Minibinder mutants against the ribonuclease VapC

The target was VapC, a bacterial ribonuclease best known as the toxin of VapBC toxin-antitoxin systems. The binder was a 63-residue miniprotein with two helices.

Target sequence: MVLVDTSVWIDFFNSQENEKVSQLKEAISNNEDIAICGVILTEVLQGIKNKKEYELVKEIFESLSYLEMNKIIFTDAANIYRNLRKAGITIRKPVDCMIASVAMNYKIALIHNDKDFDPIEEKLNLIQY

Starting binder sequence: QEELDQVEIIAKLFLRAIKKVRRRSERKGNKKLFKKQVAYLYEKFLEMSKIIAKKEKKKKKKQ

Modelled complex:
Amino acid sequence: MVLVDTSVWIDFFNSQENEKVSQLKEAISNNEDIAICGVILTEVLQGIKNKKEYELVKEIFESLSYLEMNKIIFTDAANIYRNLRKAGITIRKPVDCMIASVAMNYKIALIHNDKDFDPIEEKLNLIQY
Amino acid sequence: QEELDQVEIIAKLFLRAIKKVRRRSERKGNKKLFKKQVAYLYEKFLEMSKIIAKKEKKKKKKQ
């Protein structure tokens, strides 16, 4: 099972080619279990202006594993943010800490294309795919 | 050329969706619902293929 971040989904649905999109395509082709969480679902869908594309992406996401976010995950997300701040690192998007917390609590790798995850991978135990 | 085809990957995702609908339909014993949902998913796949084709044309224009 692999968690796929918003940035990779956006690139995939826009037919962009990069290493992270290739990793997603390979995971799908190899019948790997692909996961999203509520924050990723919202971020991807809110960015789609075309109504037909919105409904199509929503339908595709119904085929994926949906990882629930509970109080422990939200609390751990706050701790991730606080730990990085103590190290002099400011995360621009609080939702990135939430996504990292999901991956770490479920003990799965994250596919992402957003530099804001780099310090979480380096200083905490976020698994790279 | 060596990259996985976007339409093929989208087709694999729609196949996963169809398999889920089949499992639900078998549990509920509702063949009408299954056929209706599969027809819906097939239409959505065709619409997505058109969107992908438009985006591929835009990429070629930029090159």

The site was a mostly helical surface of the target, where the hydrophobic residues F12, F13, I28, L56 and I60 lay among polar ones such as S15, E17, K25, E53, E59, E62 and S63. All structures and binding effects here came from computation, and none from experiment. Each mutant was made from and compared with the template, meaning the best design up to that point, which was at first the starting binder.

E47Y replaced a glutamate in the binder's second helix that rested against target L56. When it was modeled, the complex was destabilized. The mutant had no reliable docked position, so its contacts could not be read, though the ring may have been too bulky for this spot.

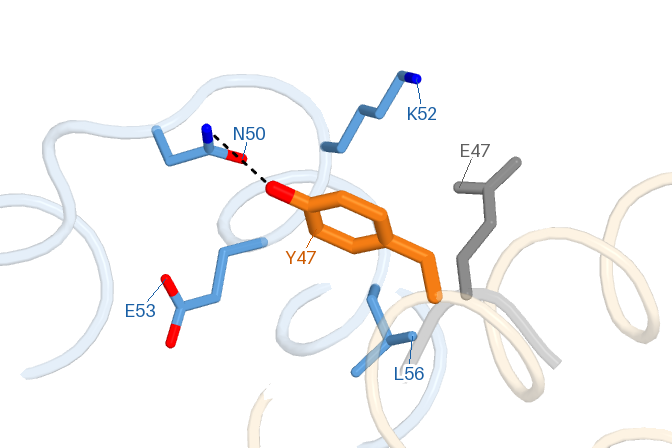
E47Y near target K52, E53 and L56, with the old side chain in gray, the new one in orange and target residues in blue. Each close-up shows one of several predicted models, with close polar atoms joined by dashes; the text follows the consensus of the predictions, so the two can differ.

I9K changed an isoleucine in the binder's first helix that packed against target F12, K25 and I28. After this mutation, the binder showed a large loss in predicted affinity relative to the template. No dependable binding mode emerged, probably because a charge had been placed against a hydrophobic patch and close to target K25.

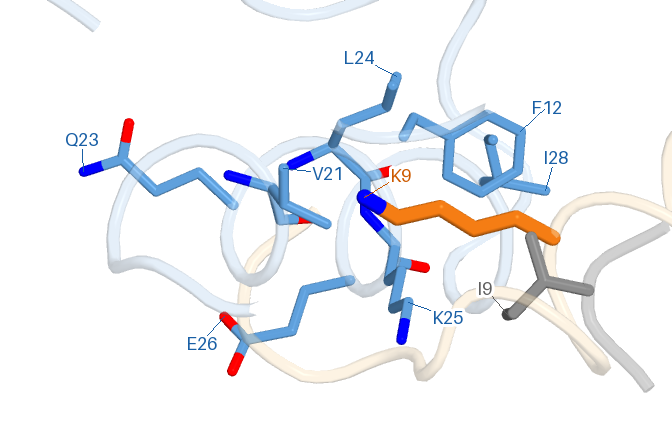
I9K laid onto the template's pose, near target F12, K25 and I28.

L13W and E47Y were made together. Binder L13 had been nestled against target F12, I28 and I60, and binder E47 against target L56. Set against the template, this mutant was predicted to bind far worse, and its placement was uncertain. The drop exceeded that for E47Y alone, suggesting that tryptophan did further harm, perhaps by crowding the space that leucine filled.

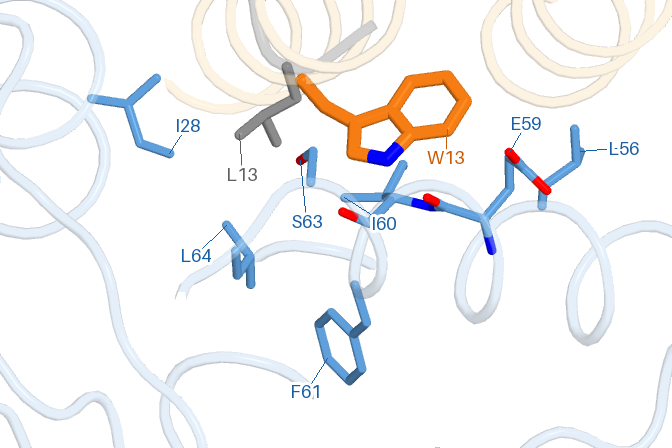
L13W laid onto the template's pose, near target I28, I60 and L64.

K20R altered a lysine in the binder's first helix that hydrogen-bonded to the backbone of target E62 and L64 and leaned on S63. Predicted affinity was essentially unchanged. The arginine only grazed these residues, so the lysine's hydrogen bonds seemed to contribute little. The template kept K20.

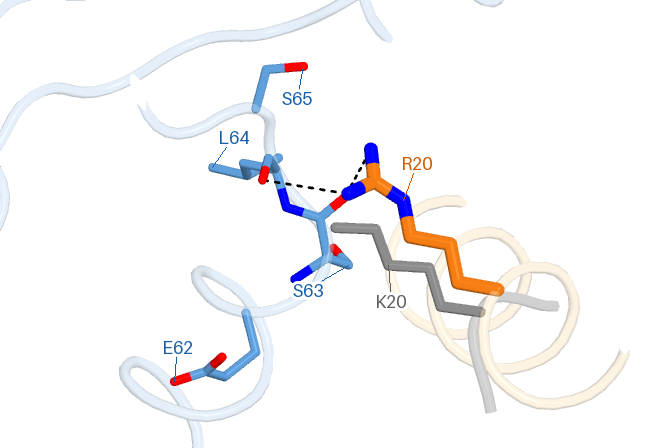
K20R beside target E62, S63 and L64.

I9E returned to the binder isoleucine that lay against target F12, K25 and I28. It left the binder's modeled hold on the target much looser, with no trustworthy pose. Since both charges had now fared badly, even with target K25 available to pair with an acid, the likely cause was the loss of hydrophobic packing.

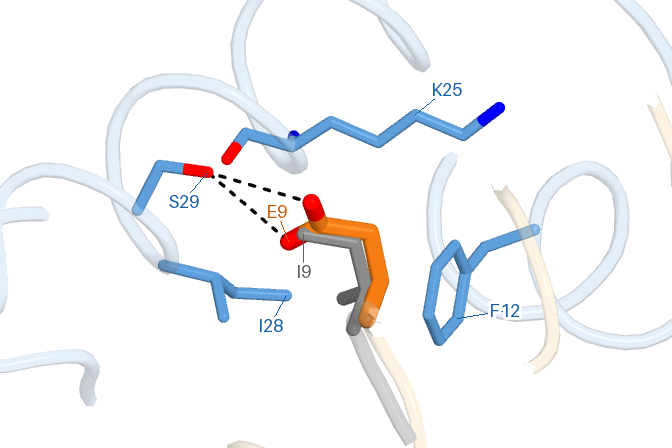
I9E with target F12, K25, I28 and S29.

E3I removed an acid in the binder's N-terminal loop that touched the like-charged target E17. When it was modeled, the stability of the complex was about the same. The isoleucine found no steady partner. Binder E56 gained a hydrogen bond to target S15, while binder L4 lost its packing and backbone hydrogen bond with target K25. Any relief of repulsion was apparently small or offset, and the mutation was not kept.

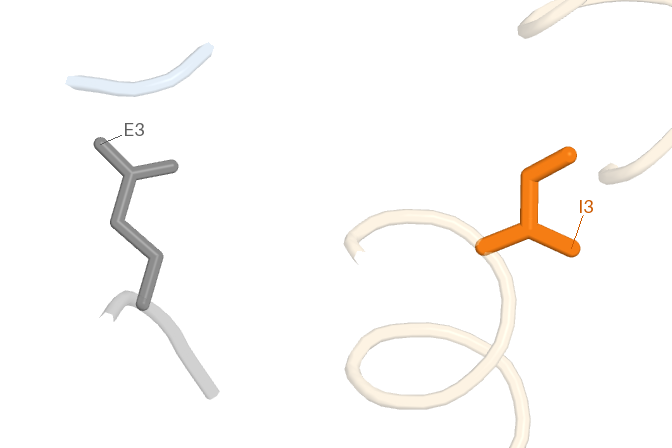
E3I with the old binder laid onto the new pose, and no target residue close enough to be drawn.

E56P changed a residue in the binder's second helix that just brushed target S15. The mutant showed a loss in predicted affinity relative to the template. The proline made no lasting contact, and at the far end of the chain binder L4 came away from target K25 and binder E3 from target E17. Proline lacks the backbone NH that a helix needs, so it may have distorted the helix and shifted the binder.

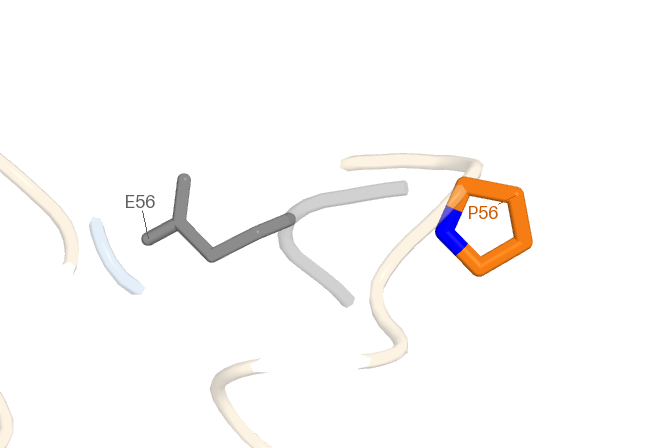
E56P with the old binder laid onto the new pose, and no target residue near enough to be drawn.

K20Q put a neutral amide in place of the binder lysine that reached target E62, S63 and L64. Its computed binding was hard to distinguish from the template's. The glutamine lay against target S63 and hydrogen-bonded to its backbone, which suggested that this position did not need a positive charge. K20 again stayed.

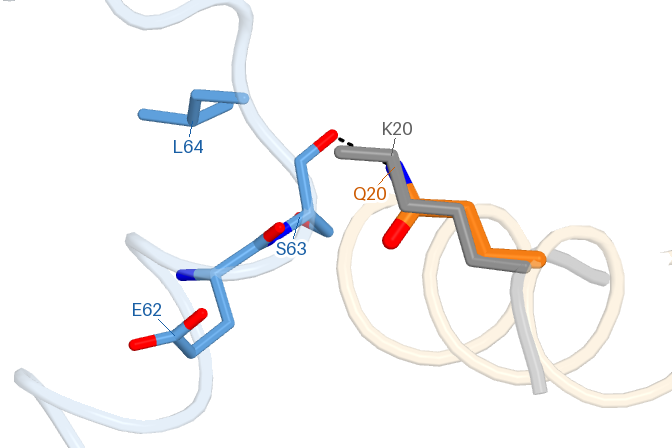
K20Q beside target E62, S63 and L64.

L13H replaced the binder leucine that packed on target F12, I28 and I60. Predicted affinity was greatly reduced, and the binder could not be placed with confidence. Histidine is more polar than leucine and, like tryptophan, has a rigid flat ring, so this hydrophobic spot probably suited an aliphatic side chain better.

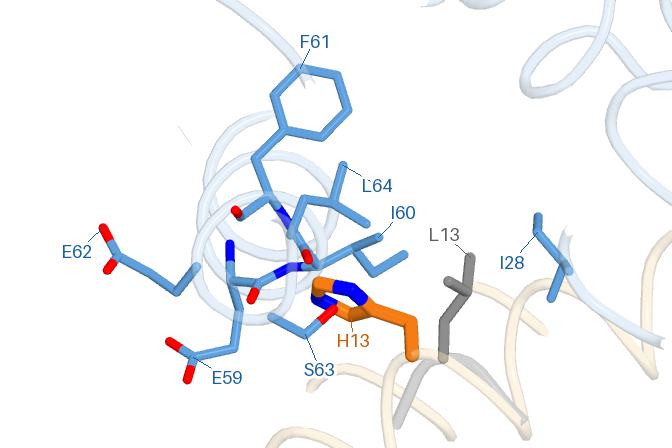
L13H laid onto the template's pose, near target I28, I60 and L64.

E3D shortened the binder acid that touched target E17. It left the predicted hold on the target much as it was. The aspartate no longer packed on E17 but kept its negative charge nearby. As with isoleucine, the side chain at this position seemed to matter little, and E3 was retained.

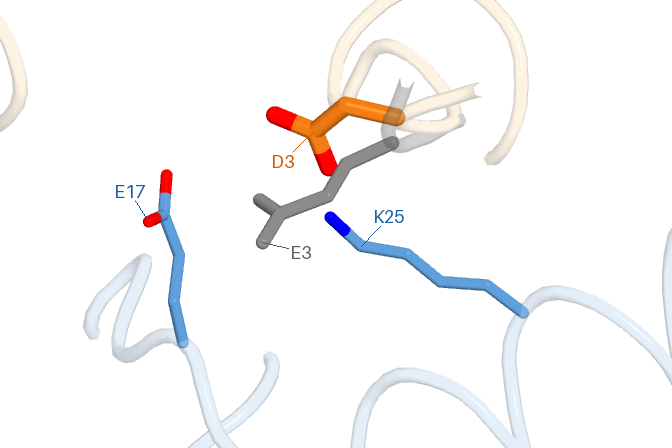
E3D with target E17 and K25.

A17L enlarged an alanine in the binder's first helix that scarcely reached target S63. When it was modeled, the complex was strongly stabilized. The leucine packed against target E59, E62 and S63, probably filling space that alanine had left empty, since even acidic side chains offer nonpolar stems to pack on. Binder Q6 gained packing and a hydrogen bond with target S15, and binder I10 met target I60. Binder E3 moved away from target E17, and binder L13 lost touch with target F12. This mutant became the template.

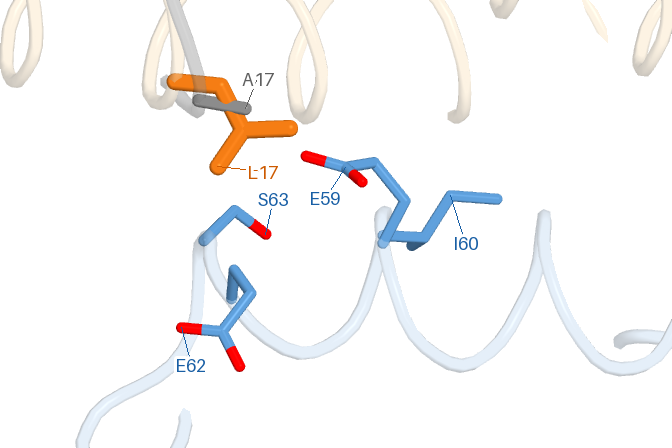
A17L with target E59, I60, E62 and S63.

F14Y added a hydroxyl to a ring in the binder's first helix that lay on target I60. The mutant showed a gain in predicted affinity over the template. The tyrosine still packed on I60 and made no new hydrogen bond to the target. Binder L13 regained target F12 and binder Y40 settled against target E59, while the new contacts of binder Q6 and I10 were lost. These exchanges did not clearly explain the gain. F14Y was carried forward with A17L.

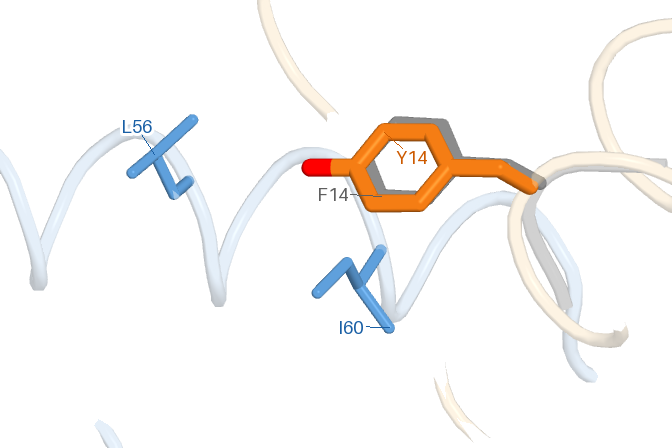
F14Y with target L56 and I60.

K12R and K20H were combined in the binder's first helix. K12 had rested on target S29, while K20 hydrogen-bonded to the backbone of target E62 and touched S63. Against the template, predicted binding was far inferior, and no convincing pose was found. Position 20 had tolerated arginine and glutamine, but neither of these mutations was tried alone, so the loss could not be assigned to either.

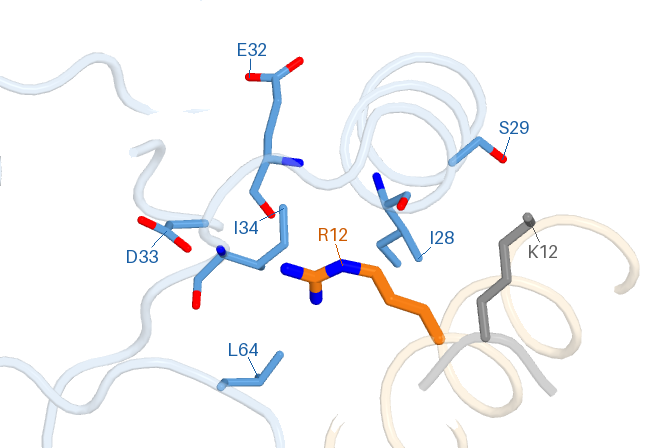
K12R laid onto the template's pose, near target I28, S29 and E32.

I52M changed a residue in the binder's second helix that lightly touched target F13 and S15. Predicted affinity was about level with the template's. The methionine packed on target F12 and F13 and made a backbone hydrogen bond with S15, but binder Q6 lost its packing on F12. One contact may simply have been traded for another, and I52 was kept.

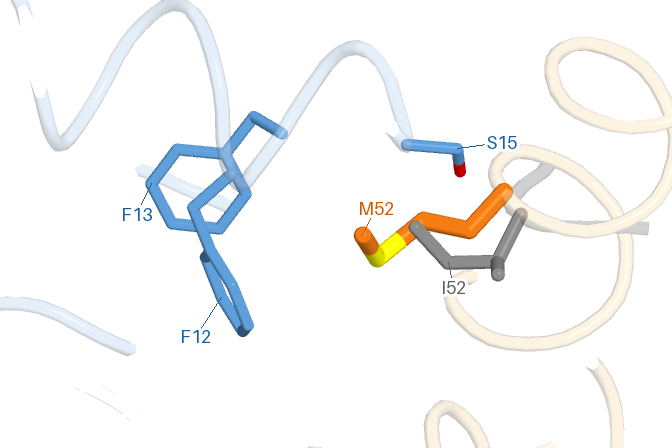
I52M with target F12, F13 and S15.

D5N and K12L came as a pair. Binder D5, in the N-terminal loop, had only skimmed target K25, and binder K12 lay on target S29. Together they left the modeled hold on the target tighter. The asparagine still hardly touched K25, whereas the leucine packed on target I28. Binder E3 now lay against target S22 and K25 and hydrogen-bonded to S22, while binder L13 slipped off target F12. Extra hydrophobic cover for I28 was a plausible reason, though neither mutation was isolated. Both entered the template.

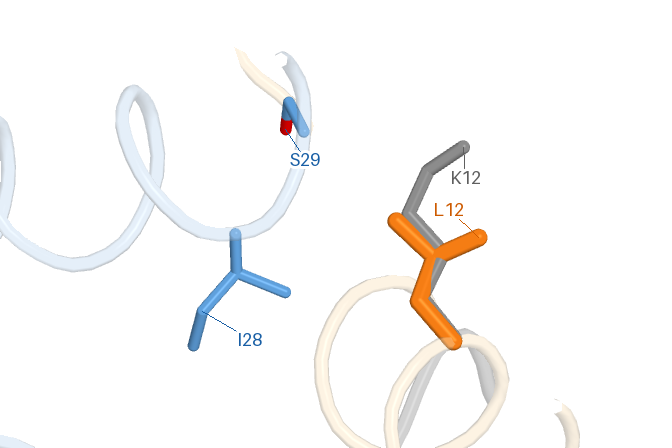
K12L with target I28 and S29.

M48Q and I52R both fell in the binder's second helix. M48 had packed against target F13, L56 and I60, and I52 had been in faint contact with target S15. When the pair was modeled, the complex was badly destabilized. The glutamine retained only target L56, and the arginine barely reached target F13 and E53. Binder K55 lost its hydrogen bonds to target F13 and N14, and binder Q6 its packing on target S15, although binder K20 gained a bond to the backbone of target L64. Placing polar groups by a hydrophobic patch was the likely cost, but the share of each mutation was unknown.

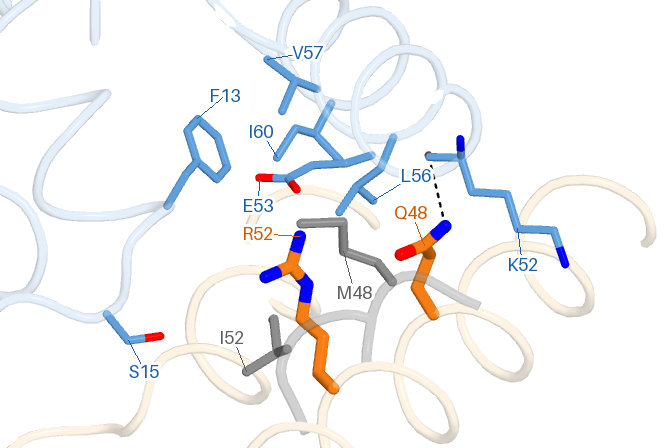
M48Q and I52R with target F13, E53, L56 and I60.

L17K was paired with E56L. Binder L17 had packed on target E62 and S63, and binder E56 sat at the fringe of target S15. The mutant showed a loss in predicted affinity relative to the template. The lysine hydrogen-bonded to the backbone of target E59 and touched S63, but formed no salt bridge with the nearby acids, and the new leucine hardly met S15. Binder I10 lost target I60, and binder K20 lost its bond to target E62. Weaker packing around position 17 would fit the earlier gain from A17L, though E56L could also have contributed.

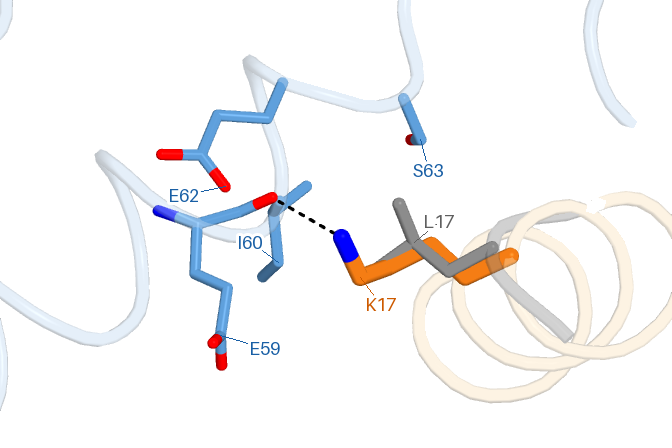
L17K with target E59, I60, E62 and S63.

The best design overall carried D5N, K12L, F14Y and A17L. It was predicted to bind far better than the starting binder, and its interface was modeled with confidence.

Final binder sequence: QEELNQVEIIALLYLRLIKKVRRRSERKGNKKLFKKQVAYLYEKFLEMSKIIAKKEKKKKKKQ

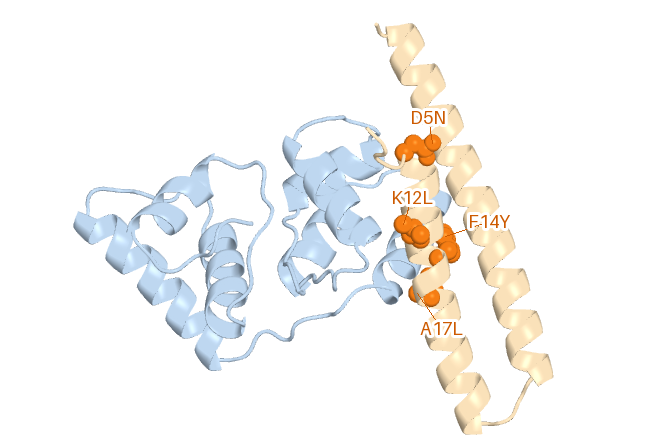
The whole final complex, with the target in pale blue, the binder in pale orange and the side chains that differ from the start as orange spheres.

Overall, the predictions favored a continuous nonpolar face over target F12, F13, I28, L56 and I60. Binder positions 9 and 13 did best with their aliphatic isoleucine and leucine, supported by I10 and M48. Leucine at 17, against target E62 and S63, gave the largest gain, and tyrosine was preferred to phenylalanine at 14. Leucine at 12 was favored in combination with asparagine at 5. Around this core, binder Q6, R16, K55 and K59 hydrogen-bonded to the target backbone and K55 paired with target E53, though none of them was mutated. Binder positions 3, 20 and 52 accepted the single substitutions tried without predicted benefit. The predictions argued against a charge at 9, histidine or tryptophan at 13, tyrosine at 47 and proline at 56, and against the pairs K12R with K20H, M48Q with I52R, and L17K with E56L.